# Designing a nanobody against phosphoenolpyruvate–glycerone phosphotransferase

The target is phosphoenolpyruvate–glycerone phosphotransferase from Bacilli.

Target sequence: MSDLGIVIVSHSKGIASGIGDLLAEVAKDVAITSVGGHEDGGIGTSFDQVQMVVDQNPKSHLLAFFDLGSARMNLEMVADFTDKELSIMQVPIVEGAYTAAALIQAGVDKEAILQQLSELEIKK

Starting nanobody, numbered sequentially rather than by an antibody scheme: EVQLVESGGGLVQPGRSLTLSCAASGFTSPPDMMGWYRQAPGKQRELVAAIQGSRPNYADSVKGRFTISRDNAKNSIYLQMNSLRPEDTALYYCAADAQFEPDLYWGQGTQVTVSS

A model of the two together, with the target as the first chain:
Amino acid sequence: MSDLGIVIVSHSKGIASGIGDLLAEVAKDVAITSVGGHEDGGIGTSFDQVQMVVDQNPKSHLLAFFDLGSARMNLEMVADFTDKELSIMQVPIVEGAYTAAALIQAGVDKEAILQQLSELEIKK
Amino acid sequence: EVQLVESGGGLVQPGRSLTLSCAASGFTSPPDMMGWYRQAPGKQRELVAAIQGSRPNYADSVKGRFTISRDNAKNSIYLQMNSLRPEDTALYYCAADAQFEPDLYWGQGTQVTVSS
């Protein structure tokens, strides 16, 4: 049984929720949490919101997908605080998250999932 | 052209203090988030402290000993490092997010060495 979950962090609330909706169509049994934007509704990311969606995800090993640079910095800081294993993925946010969700749903093991995600790797 | 220039590194004894500075220039608009990373020999680069707007956050390993601060008038951030330990020895890098860009900007690094 996979203990993998997915975290989506975007600078936009709408983008984060839309990606979550997309993944739910192909991965009904996968734990997916998402967040986007500042607490005040503006574009950006916040440490507290990223920490919240990492903590709320019930899985102990999380694959995190992000769109822009400050999301990466916030994820890296949260990774230092959490007891969970947080893998921050340098891949396109939609293609990467979709691929991970589909593979987790299909029962593919963690190492094979990470191998396939590495083929999508981009400089972010 | 964007530049981040670190300074203030050096050789110090355990228990002593250092202040690092990072001057930012060439940004079209001020970065929302800036921070300090460090990389010890043979280790991965790790985020040590970051400031978003005026709100700082710290890695557990430095919390209570290091303080990040920001001077918007000088486009600079600082890292006050107190109670330095040998495990703080690393090359310290300044990093900045230039809003809506996929990559971070990086400085060249300043060496901090803590040894007896």

Every structure and binding effect described here is a computer prediction, not a measurement.

## The loops facing target Ser70 and Met73

Problem: In the nanobody's CDR3 loop, Asp97 hydrogen-bonds to target Ser70, Phe100 rests against target Ile43, and Leu104 covers target Gly69 and Met73. What do D97N, F100L and L104G do together?

Solution: The variant ranks worse, so the starting design remains the parent. It cannot be placed reliably on the target, though shrinking two hydrophobic side chains plausibly costs packing.

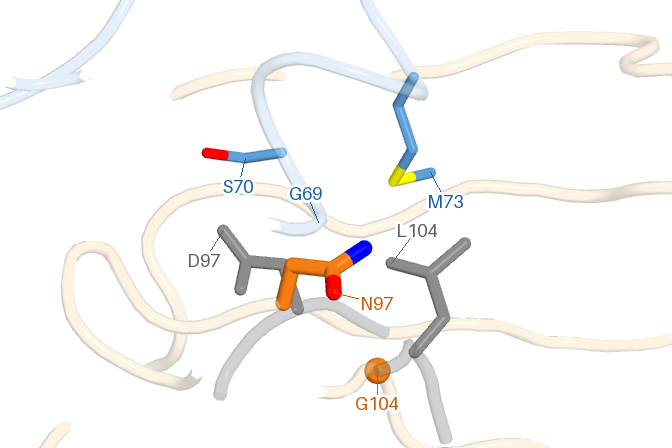
D97N and L104G beside target Gly69, Ser70 and Met73, with old side chains gray, new ones orange and target residues blue. The close-ups each come from a single predicted structure, whose polar contacts are dashed; some don't hold up in repeat predictions, and the text doesn't count them.

Problem: Ala50 and Ala59 in CDR2 only graze target Met77, with Ala59 also near target Asp80. How do A50Y and A59K fare alongside D97N, at target Ser70?

Solution: Computed binding goes up, and this variant becomes the parent. Tyr50 lies against target Met73, Asn74 and Met77, and both it and binder Gln52 hydrogen-bond to Asn74. Lys59 forms a salt bridge with target Asp80, while Asn97 keeps the bond to the Ser70 backbone. Filling space and pairing charges probably help, but no change is isolated.

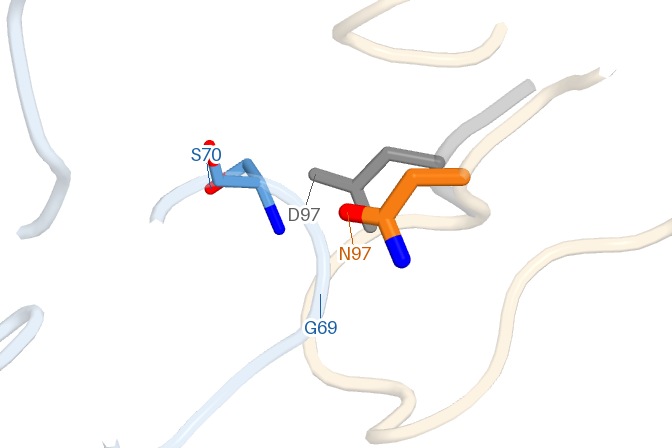
D97N next to target Gly69 and Ser70.

Problem: Binder Pro102 skims target Leu68, Gly69 and Lys124. Does P102A matter?

Solution: It is predicted to be harmless but brings no gain, so the parent stays. Alanine makes similarly faint contact, suggesting that the proline ring contributes little.

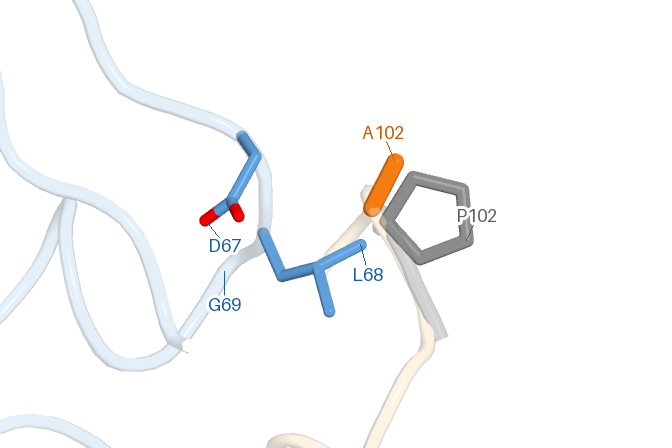
P102A beside target Asp67, Leu68 and Gly69.

Problem: Gly35 in CDR1 sits just within reach of target Met73. What happens with G35S?

Solution: The variant scores far below the parent and has no reliable docked structure. Even a small side chain may crowd this spot or disturb the nanobody's fold.

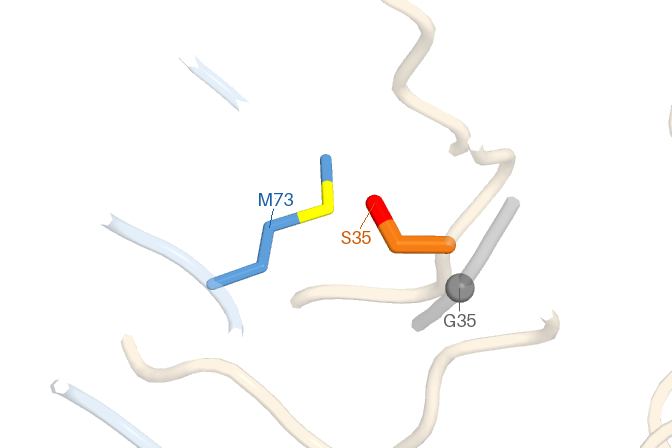
G35S near target Met73.

## CDR3 and the charged contacts

Problem: Binder Ala95 grazes target Met73, Glu101 shares a backbone hydrogen bond with target Gly69, and Asp103 touches target Lys124 and bonds to its backbone. What follows from A95L, E101S and D103E?

Solution: The set is expected to hurt. Leu95 reaches Met73, but Ser101 and Glu103 hold no steady contact. The lost hydrogen bonds may outweigh the added packing.

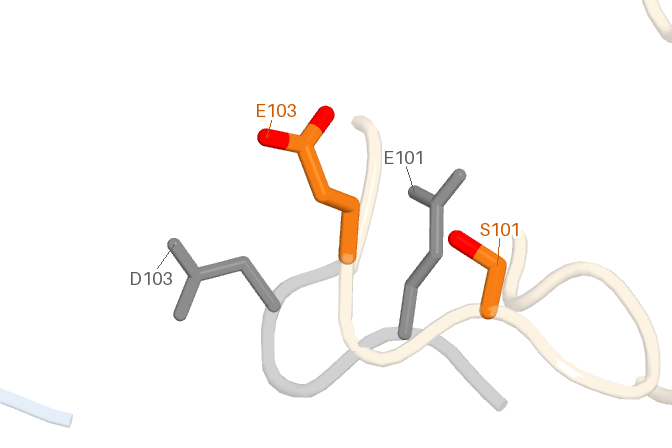
E101S and D103E, with the old binder laid onto the new pose and no target residue close enough to draw.

Problem: Binder Arg55 forms a salt bridge with target Asp48, while Asp32 and Ala95 brush target Ser70 and Met73, respectively. How do D32P, R55I and A95L perform?

Solution: They rank far worse, and the variant's placement is uncertain. Isoleucine cannot replace the salt bridge and proline may distort CDR1, but the blame cannot be divided.

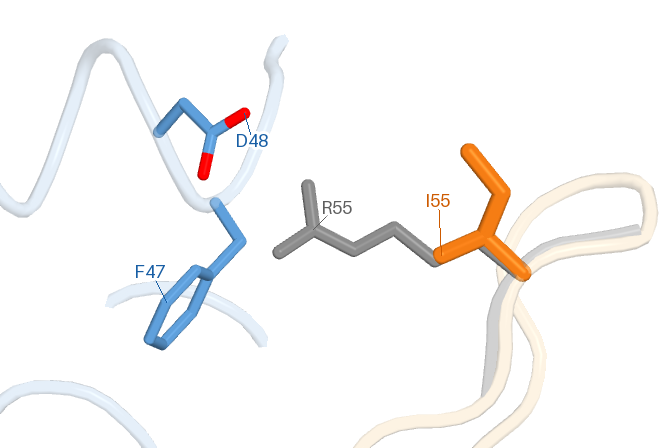
R55I near target Phe47 and Asp48, with the variant laid onto the parent's pose.

## CDR3 and its neighbors around target Gly69

Problem: The parent still has Pro102, lightly touching target Leu68, Gly69 and Lys124. What does P102Y do?

Solution: Computed binding goes up sharply, making this the new parent. Tyr102 settles against target Phe66 and Ile122, and binder Phe100 gains contact with target His11. The large ring apparently reaches a hydrophobic patch that proline and alanine both miss.

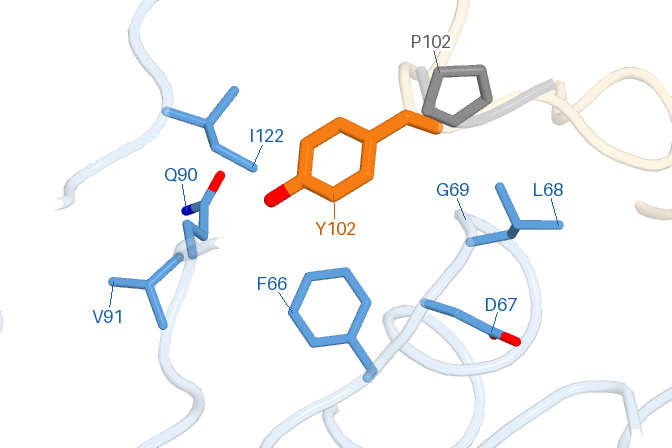
P102Y among target residues including Phe66, Leu68 and Ile122.

Problem: Binder Tyr50 spans target Met73, Asn74 and Met77, Asn97 bonds to the target's Ser70 backbone, and Leu104 touches Met73. What about Y50V, N97I and L104M?

Solution: The combination is predicted to be very harmful. Val50 keeps only Met77, Ile97 packs without hydrogen bonding, and Met104 still meets Met73. Hydrophobic contact seems a poor substitute for the lost ring and hydrogen bonds.

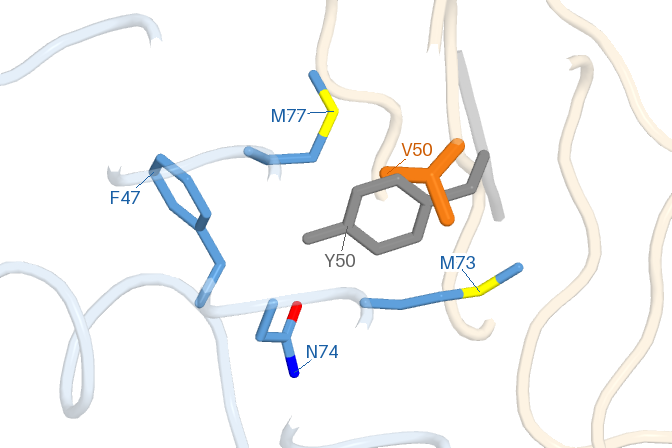
Y50V facing target Phe47, Met73, Asn74 and Met77.

Problem: Binder Gln99 has no lasting contact with the target. Does Q99G make a difference?

Solution: It scores below the parent. Gly99 also stays clear of the target, but its neighbors shift: Tyr102 gains a backbone bond to target Gly69, while Asn97 loses its bond to target Ser70 and Phe100 leaves target His11. Glycine's flexibility may alter the loop's shape.

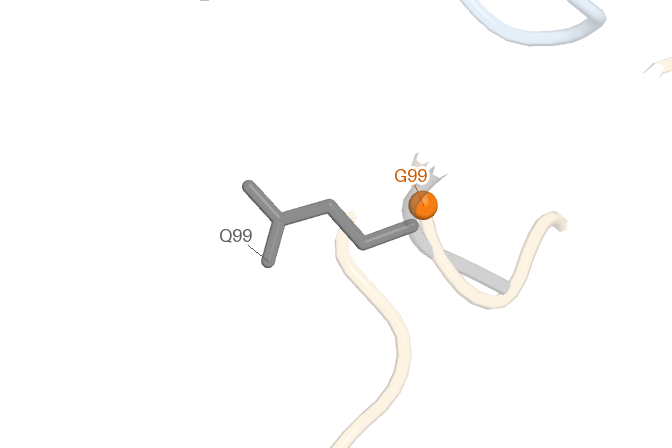
Q99G, with no target residue close enough to draw.

## CDR2 and the adjoining loops

Problem: Binder Gln52 hydrogen-bonds to target Asn74 and the Thr45 backbone. Asp32 grazes target Ser70, and Glu101 pairs backbones with target Gly69. What comes of D32H, Q52E and E101G?

Solution: Computed binding goes down steeply. The hydrogen bonds at 52 and 101 disappear, and His32 finds no steady partner. Glutamate lacks glutamine's side-chain hydrogen-bond donor, which may explain part of the drop.

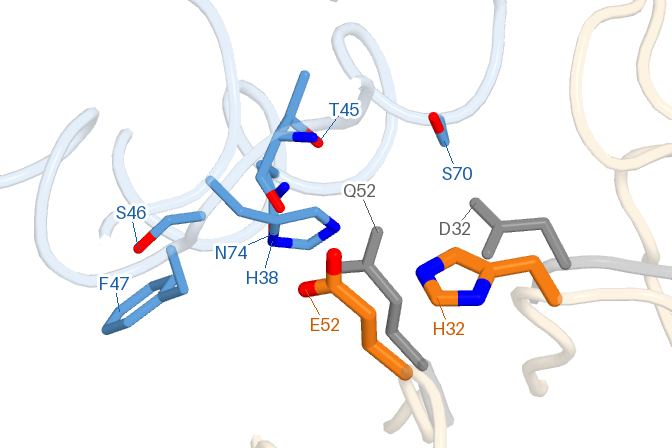
Q52E and D32H with target residues including Thr45, Ser70 and Asn74.

Problem: Binder Asn57 leans on target Phe47, Tyr58 skims target Met77 and Phe81, and Asp32 lies near target Ser70. What comes of D32E, N57Q and Y58I?

Solution: The variant ranks better and becomes the parent. Gln57 touches both Phe47 and Met77, while Glu32 and Ile58 remain marginal. Glutamine's extra reach is a plausible cause, though it is not tested alone.

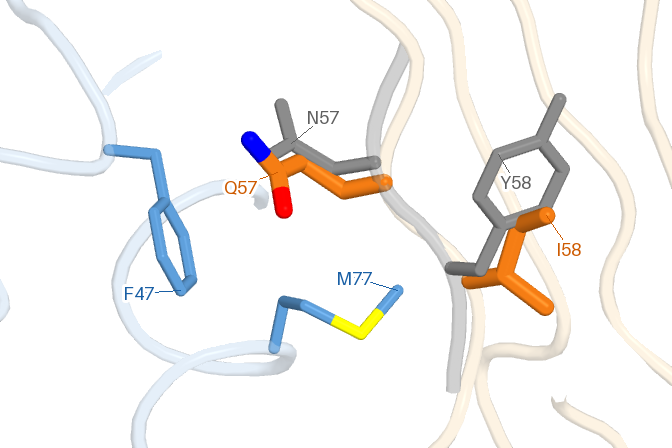
N57Q and Y58I beside target Phe47 and Met77.

Problem: Binder Tyr50 engages target Met73, Asn74 and Met77, Ile58 brushes target Met77 and Phe81, and Lys59 pairs with target Asp80. What if Y50A, I58Y and K59A restore the starting residues?

Solution: This is expected to hurt badly. The alanines give up the ring's packing, its hydrogen bond and the salt bridge. Position 58 stays peripheral, so the losses at 50 and 59 are the likelier cause.

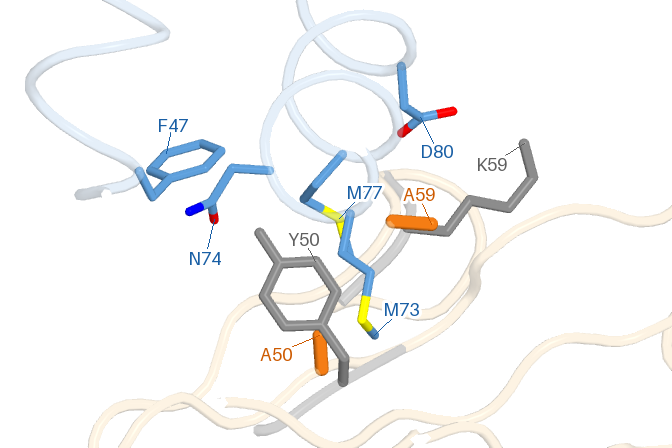
Y50A and K59A opposite target Phe47, Met73, Asn74, Met77 and Asp80.

Problem: Binder Phe100 now nestles against target His11, Ile43 and Leu68, Glu101 bonds to target Gly69, and Ile58 grazes target Met77 and Phe81. How do I58G, F100L and E101P fare?

Solution: They score far below the parent. Gly58 stays marginal, and neither Leu100 nor Pro101 holds the target. Leucine may be too small for the ring's site, while proline restricts the backbone and lacks its amide hydrogen.

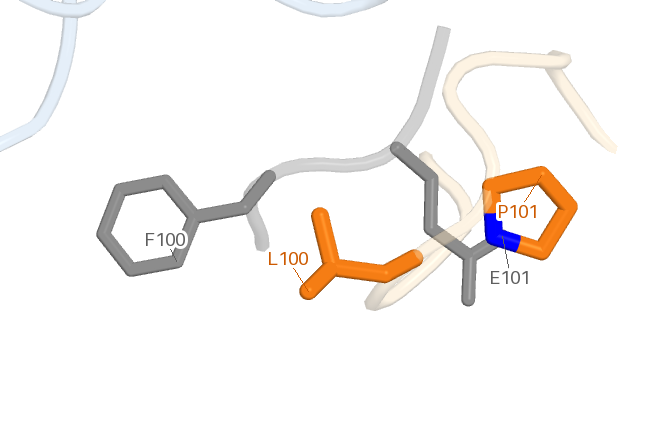
F100L and E101P, with the old binder overlaid on the new pose and no target residue near enough to show.

Problem: Binder Tyr102 covers target Phe66, Leu68 and Ile122, Ile58 sits at the interface's edge, and Ser29 has no steady contact. What do S29F, I58Y and Y102T do?

Solution: The variant ranks far worse. Phe29 finds no partner, Tyr58 stays peripheral, and Thr102 only skims the surface. This fits the idea that position 102 needs a large side chain to reach its patch.

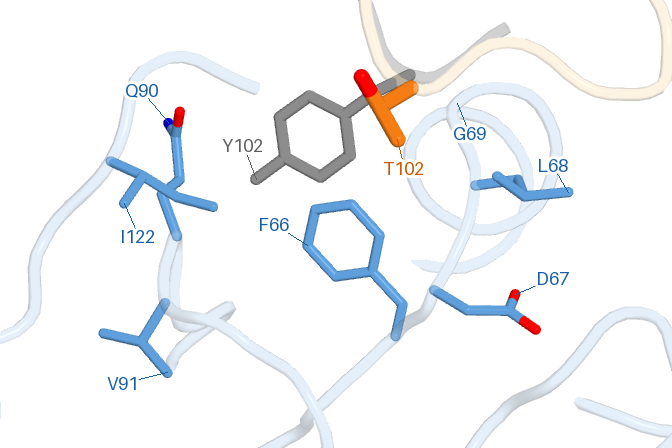
Y102T among target residues including Phe66, Leu68 and Ile122.

## Around target Ser70 and Phe66

Problem: Binder Met33 touches target Ser70 and Met73, Tyr50 bonds to target Asn74 beside the methionines, and Lys59 pairs with target Asp80. How do M33I, Y50A and K59A perform?

Solution: They are predicted to be strongly harmful. Ile33 keeps the same partners, but both alanines make only faint contact. A new hydrogen bond from binder Glu32 to Ser70 does not compensate, again implicating positions 50 and 59 without separating them.

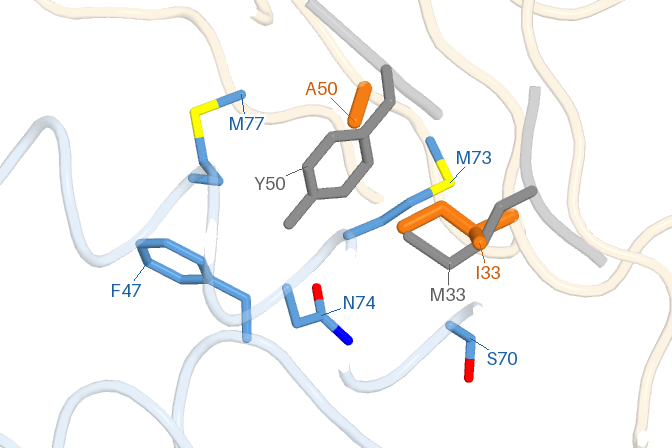
M33I and Y50A with target Phe47, Ser70, Met73, Asn74 and Met77.

Problem: Binder Asn97 rests on target Gly69 and hydrogen-bonds to the Ser70 backbone. What is the effect of N97M?

Solution: Computed binding goes down sharply. Met97 still touches Gly69 but loses the bond, and binder Tyr102 slips off target Phe66. A short polar side chain seems to anchor the loop: aspartate and asparagine make this bond, whereas isoleucine and methionine do not.

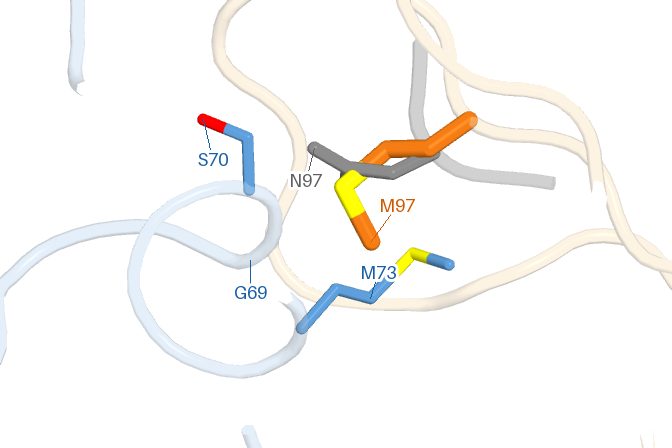
N97M beside target Gly69, Ser70 and Met73.

Problem: Binder Tyr102 lies on target Phe66, Leu68 and Ile122. Glu32 brushes target His11 and Ser70, and Asp103 now only grazes target Lys124. What about E32D, Y102F and D103N?

Solution: The variant scores below the parent, which is kept. Phe102 retains Phe66 and Ile122 and trades Leu68 for target Asp67 and Gln90. Asn103 meets Lys124, Asp32 stays marginal, and binder Phe100 loses His11. These mixed shifts do not clearly explain the decline.

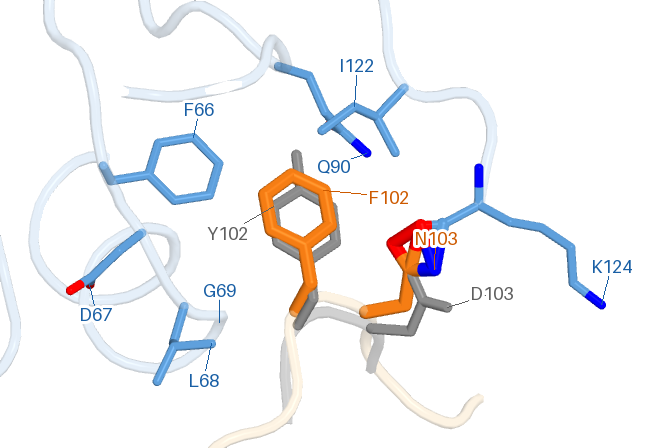
Y102F and D103N with target residues including Phe66, Gln90, Ile122 and Lys124.

## The whole interface

The best design carries D32E, A50Y, N57Q, Y58I, A59K, D97N and P102Y. It ranks far better than the start, and its interface is predicted with confidence.

Final sequence: EVQLVESGGGLVQPGRSLTLSCAASGFTSPPEMMGWYRQAPGKQRELVAYIQGSRPQIKDSVKGRFTISRDNAKNSIYLQMNSLRPEDTALYYCAANAQFEYDLYWGQGTQVTVSS

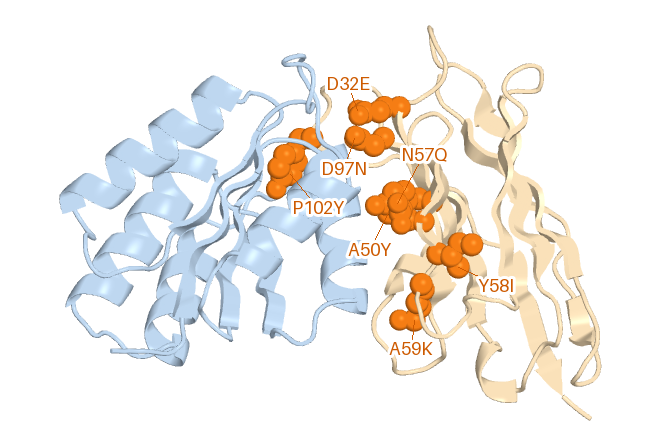
The final complex, with the target pale blue, the binder pale orange and side chains that differ from the start as orange spheres.

In CDR3, the predictions favor aromatic rings: tyrosine at 102 for target Phe66, Leu68 and Ile122, the clearest single gain, and phenylalanine at 100 for target His11, Ile43 and Leu68. They also favor a short polar residue at 97 bonding to the target's Ser70 backbone, and a backbone at 101 free to pair with target Gly69.

In CDR2, where the evidence comes from grouped changes, they favor Tyr50 across target Met73, Asn74 and Met77, Gln52 bonding to target Thr45 and Asn74, and Gln57 reaching target Phe47 and Met77. Positive charges at 55 and 59 match target Asp48 and Asp80. Binder Met33, Tyr37, Leu47, Asp60 and Leu104 complete the modelled interface, though none is tested alone.

The predictions argue against serine in place of binder Gly35, glycine at 99 and hydrophobic residues at 97. Less directly, they warn against shrinking the rings at 50, 100 and 102, making position 52 acidic, or giving up either salt bridge.